Researcher: The target is a deazaflavin-dependent oxidoreductase of the nitroreductase family, from a Gammaproteobacteria bacterium: MHMMISMLTITVTKMKLPEPLFVIINPVMRLVLSSPLHFVASRSLLLMRYRGRRSGIWRTTPLRYVEDGDVFRCFSSRNTQWWRNLEDGAQVTLTVRGKRVDCEAAVVTDQARARALLAAYLEQFPQDAAYHEVSLTPNRQPDPASLERAAANSVVVEARP

The starting design is a 90-residue minibinder: MDFYEEYKEGKGDNPLAKEILKLIDAIAEKPLTEKQKEAAVNALESLLMFLFQLLNPDDDNPNGGPSPEEEEEFFSKMVKSLKAIVESDQ

Predicted starting complex, target first:
Amino acid sequence: MHMMISMLTITVTKMKLPEPLFVIINPVMRLVLSSPLHFVASRSLLLMRYRGRRSGIWRTTPLRYVEDGDVFRCFSSRNTQWWRNLEDGAQVTLTVRGKRVDCEAAVVTDQARARALLAAYLEQFPQDAAYHEVSLTPNRQPDPASLERAAANSVVVEARP
Amino acid sequence: MDFYEEYKEGKGDNPLAKEILKLIDAIAEKPLTEKQKEAAVNALESLLMFLFQLLNPDDDNPNGGPSPEEEEEFFSKMVKSLKAIVESDQ
């Protein structure tokens, strides 16, 4: 059983969720957990342990990652909060394929570079493209117009050991 | 009767949540190849990852959870993702 699913289950039981959100979580969880394939899909996720920039409270979030040499690149929507703690750089601990890696992580600020990294990420993980509202060709090439719009609403974080 | 049963019967107030439940049922009933099952599981796990990121508490939202606007945006994106799964073999 993947740690992200366990963390989500705990979070859902402890939170006062809006009724519509509460209703949809269990059926999705049941579909995923009824298939042994969920172990394969989770190999491309990591857990990032980071500290709140004001509170100092340690928190953990699951993220999609792309590995390039020693660098881990993580992707998220700008509507989430975790990346705001990393804008000026911060020490984090990654759990990647069962191993802990201490890294310096920072948000990619160059927009053209972030856009290129987003495109490469969605070619590798086309299952994430619809959520980012990026259209893909059958050959997994992102549509430039949809990619440009998505890049404005996305965040790329690089973590270096 | 819990909220889940109300939504399955079409009685819930949120139209996007009702559509999401219909799409989940369609995926569950669809005869899928092993490759299609893998793609569907990958997409469903991605949605759970994005949901966790949205719900997770942080310094600017210490209790966690989405605003009504964030909830609606997530549901809209979820519908798009689930439709992509349902329509993938056409």
């Amino acid at each position: 059983m993947h740690m992200m699913i366990s963390m989500l289950t705990i979070t859902v039981t402890k939170m006062k969720l809006p009724e519509p959100l509460f209703v949809i979580i269990n059926p999705v969880m049941r579909l995923v957990l009824s298939s042994p394939l969920h172990f394969v899909a989770s190999r491309s996720l990591l857990l990032m342990r980071y500290r709140g920039r004001r509170s100092g409270i340690w928190r953990t979030t699951p993220l999609r990652y792309v590995e390039d040499g020693d660098v881990f690149r993580c992707f998220s929507s700008r509507n989430t909060q975790w990346w705001r703690n990393l804008e000026d750089g911060a020490q984090v601990t990654l759990t990647v394929r069962g191993k802990r890696v201490d890294c310096e992580a920072a948000v990619v600020t160059d927009q053209a570079r972030a856009r290129a990294l987003l495109a490469a990420y969605l070619e590798q993980f086309p299952q994430d493209a619809a959520y980012h509202e990026v259209s893909l060709t059958p050959n997994r090439q992102p549509d430039p117009a949809s990619l440009e719009r998505a890049a404005a609403n996305s965040v790329v974080v690089e973590a270096r050991p | 009767m819990d909220f889940y049963e109300e939504y399955k019967e079409g009685k819930g107030d949120n139209p996007l949540a009702k559509e999401i439940l219909k799409l989940i049922d369609a995926i569950a009933e669809k005869p899928l190849t092993e490759k299609q099952k893998e793609a569907a599981v990958n997409a469903l796990e991605s949605l759970l990852m994005f949901l966790f990121q949205l719900l997770n508490p942080d310094d600017d939202n210490p209790n966690g959870g989405p605003s009504p606007e964030e909830e609606e945006e997530f549901f809209s994106k979820m519908v798009k993702s689930l439709k992509a799964i349902v329509e993938s073999d056409q």

Where do they meet?

Modeller: The structures and binding changes here all come from computation, not measurement. The binder's helices cover a hydrophobic stretch of the target, including L8, P20, L21, I24 and V28. Its third helix also reaches target P62, R64 and Y131, and the acidic loop that follows meets target R53, R54 and R59.

Researcher: Would a binder with K37M and K77R outcompete the starting design?

Modeller: Yes, it is predicted to. In the third helix, K37 only grazes target L37, whereas methionine rests against target F39. In the fourth, R77 keeps the lysine's contact with target Y131, adds a hydrogen bond to its backbone and reaches target E133. Either the greasier side chain or arginine's broader polar tip could help. Both mutations carry forward.

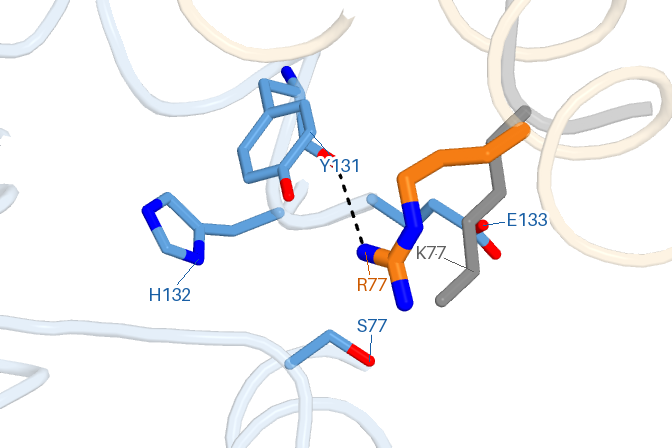
K77R beside target Y131, H132 and E133, with the old side chain gray, the new one orange and target residues blue. Throughout, dashed lines are the polar contacts of just the one model drawn; the discussion ignores those that don't recur across predictions.

Researcher: Does A39Y tend to improve or spoil binding?

Modeller: It spoils predicted binding badly. The third-helix alanine hardly reaches target Q127. Tyrosine packs against it, but the pose shifts and binder L44 loses target V28 and L31. The ring may be too bulky to fit without unseating the helix.

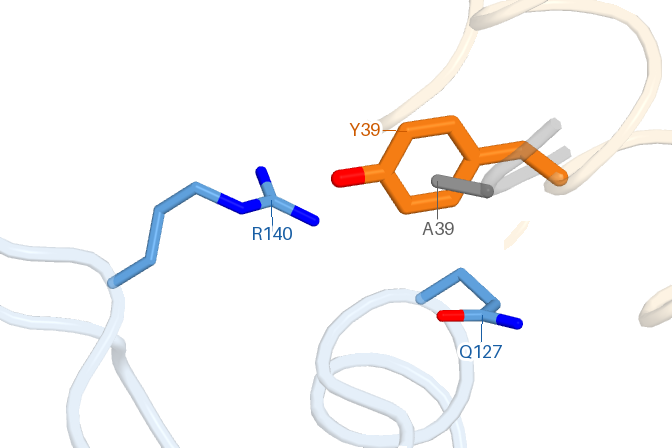
A39Y with target Q127 and R140.

Researcher: Are M49A and S81G tolerated together without loss of affinity?

Modeller: No, predicted affinity falls sharply. Binder M49, in the third helix, lies against target M4, L45, P62, L63 and R64, while alanine only brushes M4 and P62. Glycine at 81 removes a hydrogen bond to the backbone of target A130 and may loosen the fourth helix. This mutant alone cannot apportion the blame.

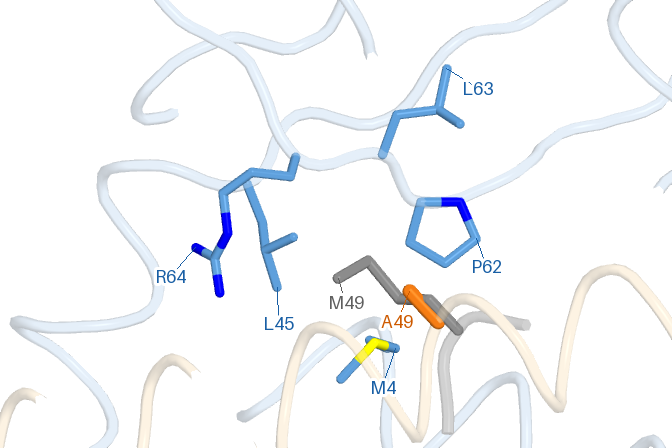
M49A with target M4, L45, P62, L63 and R64.

Researcher: Could S46F with S81G cost the binder some of its grip?

Modeller: Yes, the modelled grip loosens greatly. Phenylalanine in the third helix trades serine's hydrogen bond to target R64 for packing against target D128, an awkward charged neighbour for a ring, while still touching target Y131. G81 again gives up the bond to target A130. Either could be responsible.

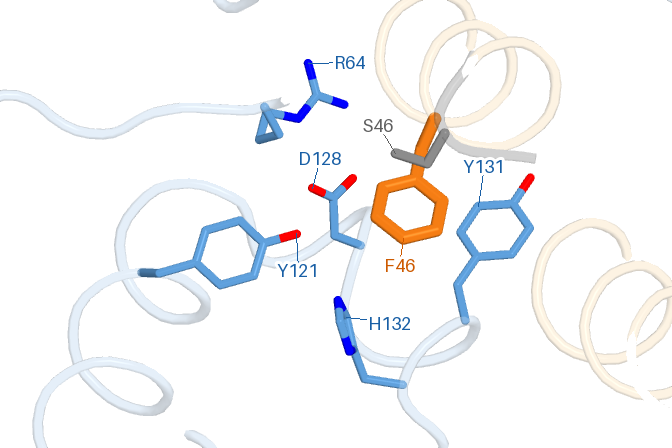
S46F with target R64, D128, Y131 and H132.

Researcher: Would F52I be worth keeping?

Modeller: No, predicted binding declines. Binder F52, in the third helix, sits among target M7, L8, T61 and P62. Isoleucine picks up target M4 but loses T61. It is still hydrophobic, so the flat ring's shape and reach probably matter.

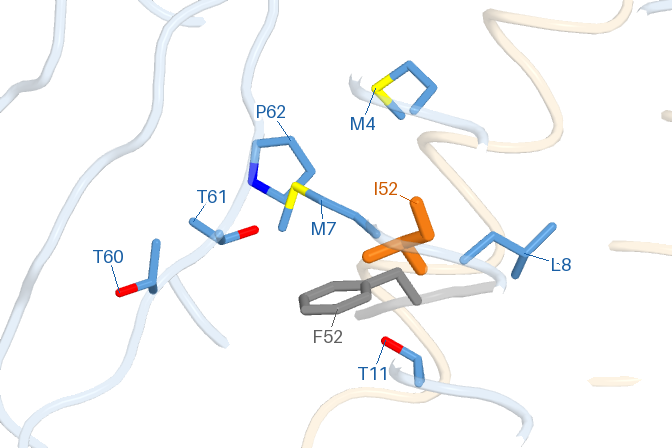
F52I with target M4, M7, L8, T61 and P62.

Researcher: Would F75I outcompete the best design so far?

Modeller: No, it is expected to lose heavily. The fourth-helix phenylalanine covers target P20, L21 and I24, and with isoleucine no reliable bound arrangement emerges. A smaller, branched side chain may leave that hydrophobic patch poorly filled.

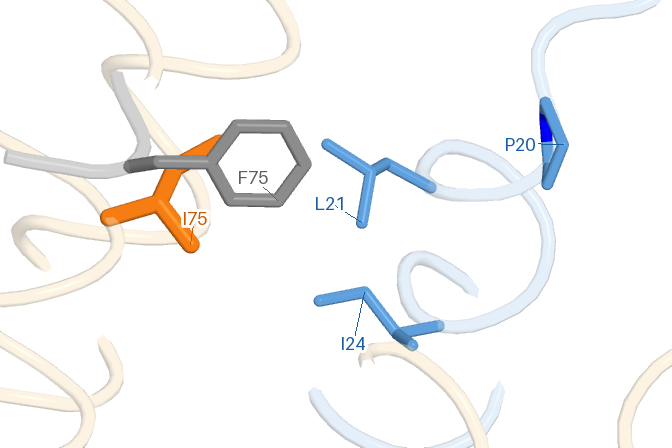
F75I with target P20, L21 and I24.

Researcher: Does Q90N help or harm binding?

Modeller: It harms it, in the prediction. This is the binder's last residue, and neither amide makes a lasting contact with the target. Some distant contacts rearrange, but they don't explain the loss.

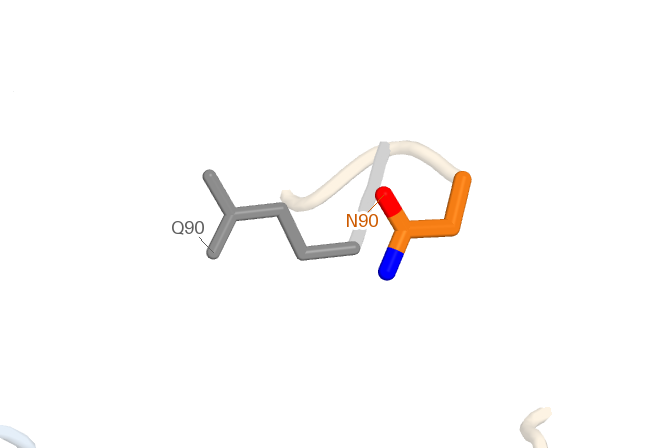
Q90N, with the old binder laid onto the new pose and no target residue near enough to draw.

Researcher: Is A39Y tolerated alongside S46F?

Modeller: No, much of the computed affinity is lost. Binder Y39 meets target Q127, and F46 lies against target D128 and Y131, giving up serine's bond to target R64. Binder N42 gains hydrogen bonds, but binder L47 loses target Y131. A39Y already does badly alone, so the effect of S46F remains uncertain.

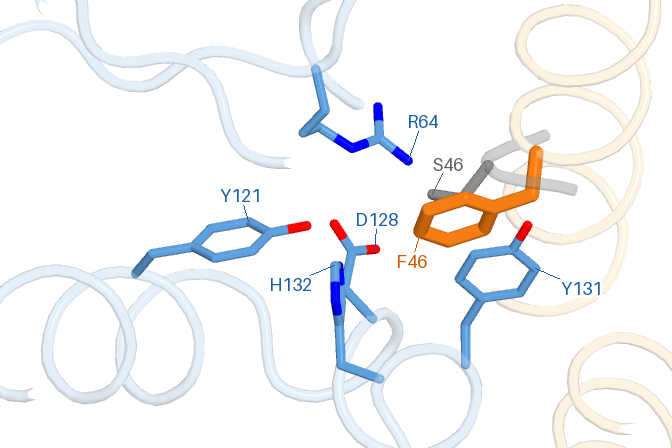
S46F with target R64, Y121, D128 and Y131.

Researcher: Could D59T weaken the grip?

Modeller: Yes, the predicted grip is far weaker. Binder D59, in the acidic loop, hydrogen-bonds to the backbone of target R53, R54 and S55 and to the S55 side chain, and forms a salt bridge with target R59. Threonine merely touches target Q81. A neutral hydroxyl apparently cannot replace a carboxylate in this positively charged nest.

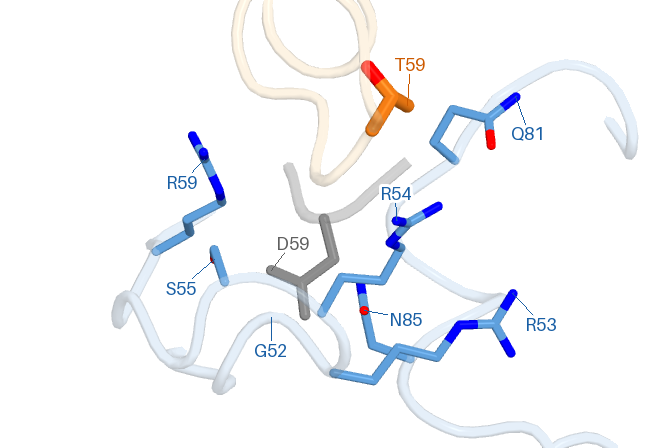
D59T with target R53, R54, S55, R59 and Q81.

Researcher: Would M49A be worth adopting by itself?

Modeller: Yes, predicted binding improves. Alanine gives up target L45, L63 and R64 but sits against M4 and P62. Elsewhere, binder I24 gains target L31, and binder M37 moves from target F39 to L37 and V40. A smaller side chain may let the helix settle better. This also points to S81G, alone or in combination, as the problem in the earlier pair. M49A joins K37M and K77R in the best design so far.

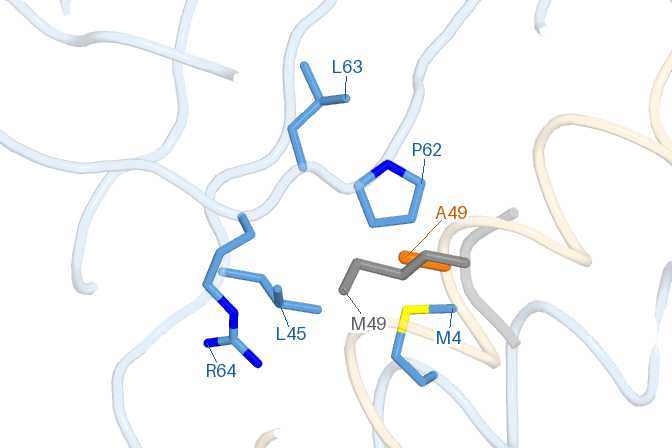
M49A with target M4, L45, P62, L63 and R64.

Researcher: Would E71P outcompete that design?

Modeller: No, it is predicted to fall far behind. Binder E71 rests against target P18 and L21, and the proline mutant has no dependable docked structure. Proline lacks a backbone amide hydrogen and may distort the fourth helix where it meets the hydrophobic patch.

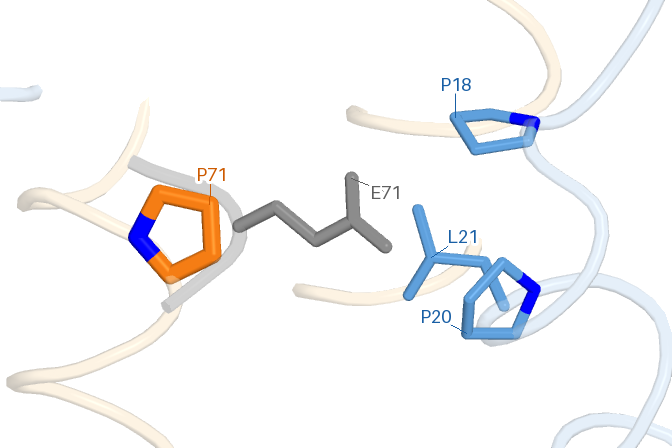
E71P, laid onto the earlier design's pose, with target P18, P20 and L21.

Researcher: Do M37E and N42S together improve or spoil binding?

Modeller: They spoil it severely in the model, leaving no trustworthy pose. Binder M37 lies against target L37 and V40, poor company for a charge. Binder N42, also in the third helix, hydrogen-bonds to target R64 and D128, which serine may be too short to bridge. The two effects cannot be separated.

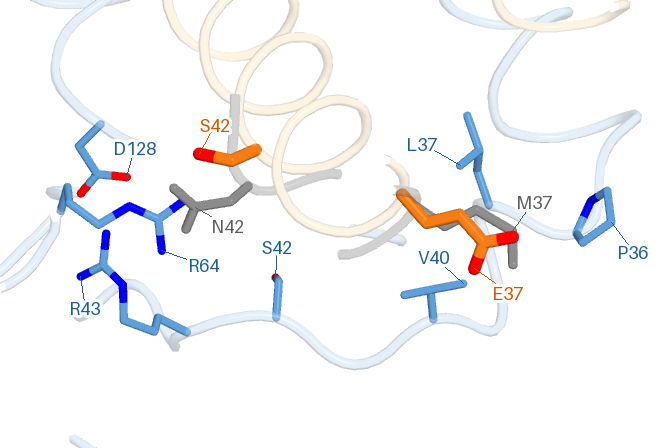
N42S and M37E, laid onto the earlier design's pose, with target L37, V40, R64 and D128.

Researcher: Is F50E tolerated?

Modeller: Yes, with predicted affinity about unchanged. The third-helix ring packs against target S77, T80 and Y131, whereas glutamate hydrogen-bonds to target N79 and Y131. These surroundings are fairly polar, so hydrogen bonds may make up for the lost packing. With no clear gain, F50 stays.

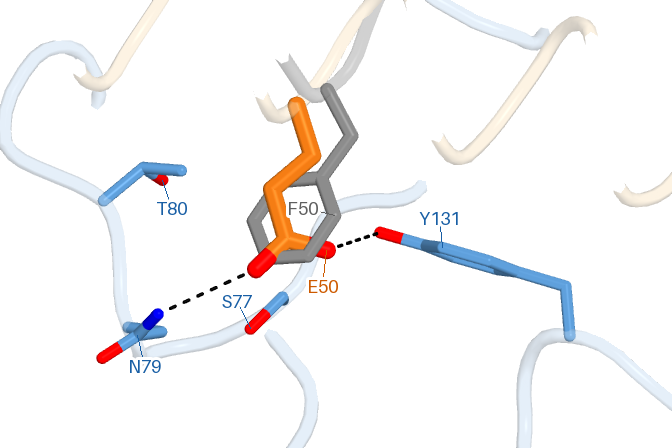
F50E with target S77, N79, T80 and Y131.

Researcher: Could I85L cost any grip?

Modeller: Yes, a great deal of the modelled grip. Neither side chain at this fourth-helix position keeps a contact with the target. Binder M37 and V41 lose target V40, while binder L44 gains hydrophobic partners. Altered packing within the binder is possible, but the contacts offer no clear explanation.

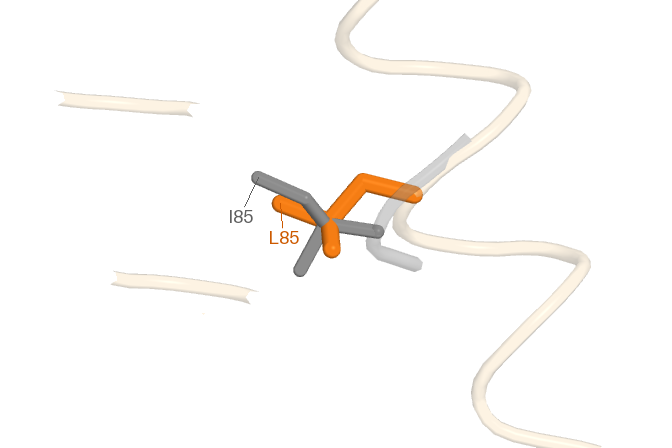
I85L, with no target residue near enough to draw.

Researcher: Would R77M be worth keeping?

Modeller: No, predicted binding declines steeply, and no convincing complex forms. Methionine cannot reproduce arginine's hydrogen bond to the backbone of target Y131, and it removes a positive charge beside target E133. Since lysine also supports a bound pose, a long basic side chain seems to suit this spot.

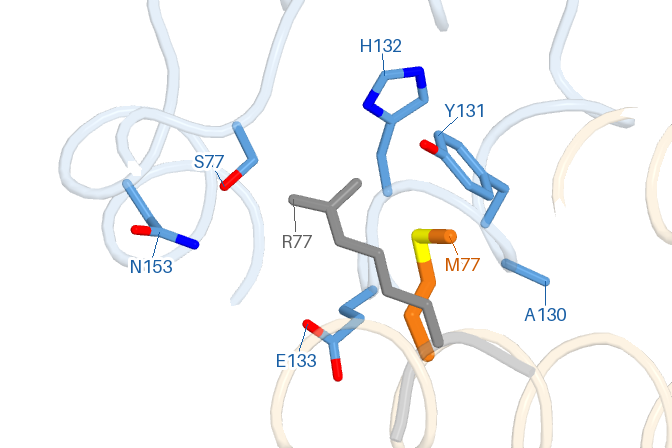
R77M, laid onto the earlier design's pose, with target Y131, H132 and E133.

Researcher: Would F52M with S81P outcompete the best design so far?

Modeller: No, it is expected to lose by a wide margin. Binder M52 keeps target M7, L8 and P62 but, like isoleucine, loses T61. Proline at 81 presses against target A130 and Y131, which serine now only skims, yet it may kink the fourth helix. Neither mutation can be singled out.

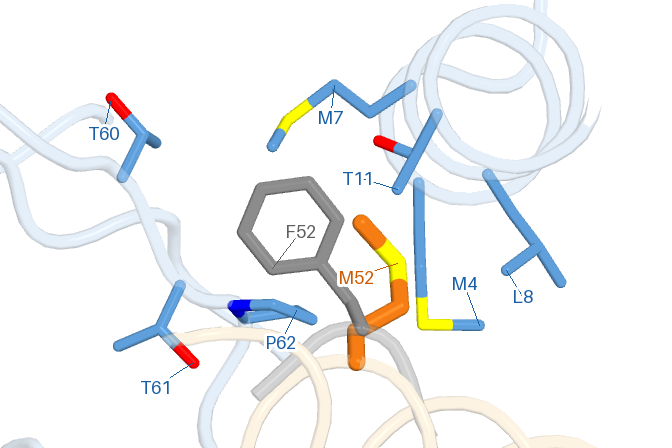
F52M with target M7, L8, T61 and P62.

Researcher: Does K80E tend to help or harm?

Modeller: It tends to harm predicted binding. Binder K80, in the fourth helix, forms a salt bridge with target E133. Glutamate loses that partner and barely reaches target A130, as might be expected when attraction becomes repulsion.

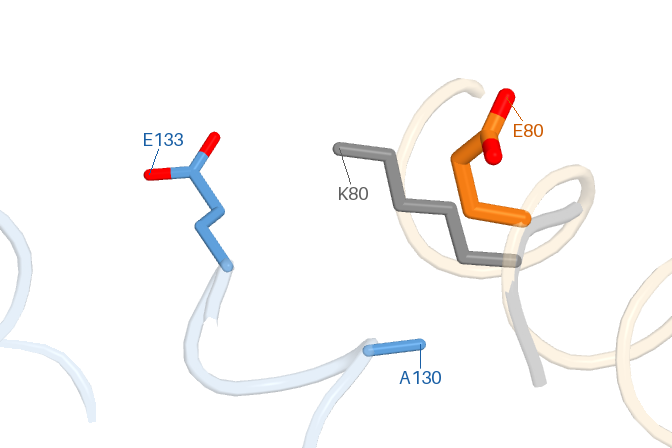
K80E with target A130 and E133.

Researcher: Which design comes out best overall?

Modeller: The one with K37M, M49A and K77R, which has a confidently modelled interface and is predicted to bind far better than the start: MDFYEEYKEGKGDNPLAKEILKLIDAIAEKPLTEKQMEAAVNALESLLAFLFQLLNPDDDNPNGGPSPEEEEEFFSRMVKSLKAIVESDQ

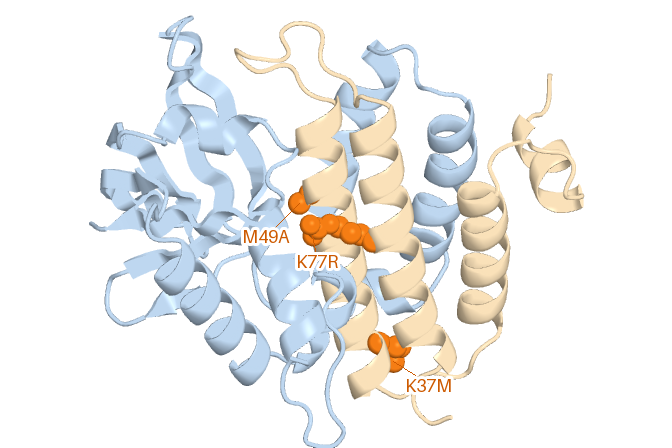
The whole final complex, with the target pale blue, the binder pale orange and side chains that differ from the start as orange spheres.

Researcher: So what does this target want from a binder?

Modeller: The predictions favor phenylalanine at binder 75, over target P20, L21 and I24, and at binder 52, between target M7, L8, T61 and P62. They favor aspartate at binder 59 for the target's arginine-rich loop, and basic residues at binder 77 and 80 near target Y131 and E133. Alanine is preferred at binder 39 and 49, while binder 50 accepts either a ring or a glutamate.

With less certainty, because the evidence comes from paired mutations, they favor a hydrophobic residue at binder 37, hydrogen-bonding side chains at binder 42 and 46 facing target R64, and serine at binder 81. They argue against bulk at binder 39, an acid at binder 80, and proline or glycine at the fourth-helix positions tried. Even conservative changes away from the interface, at binder 85 and 90, can cost predicted binding.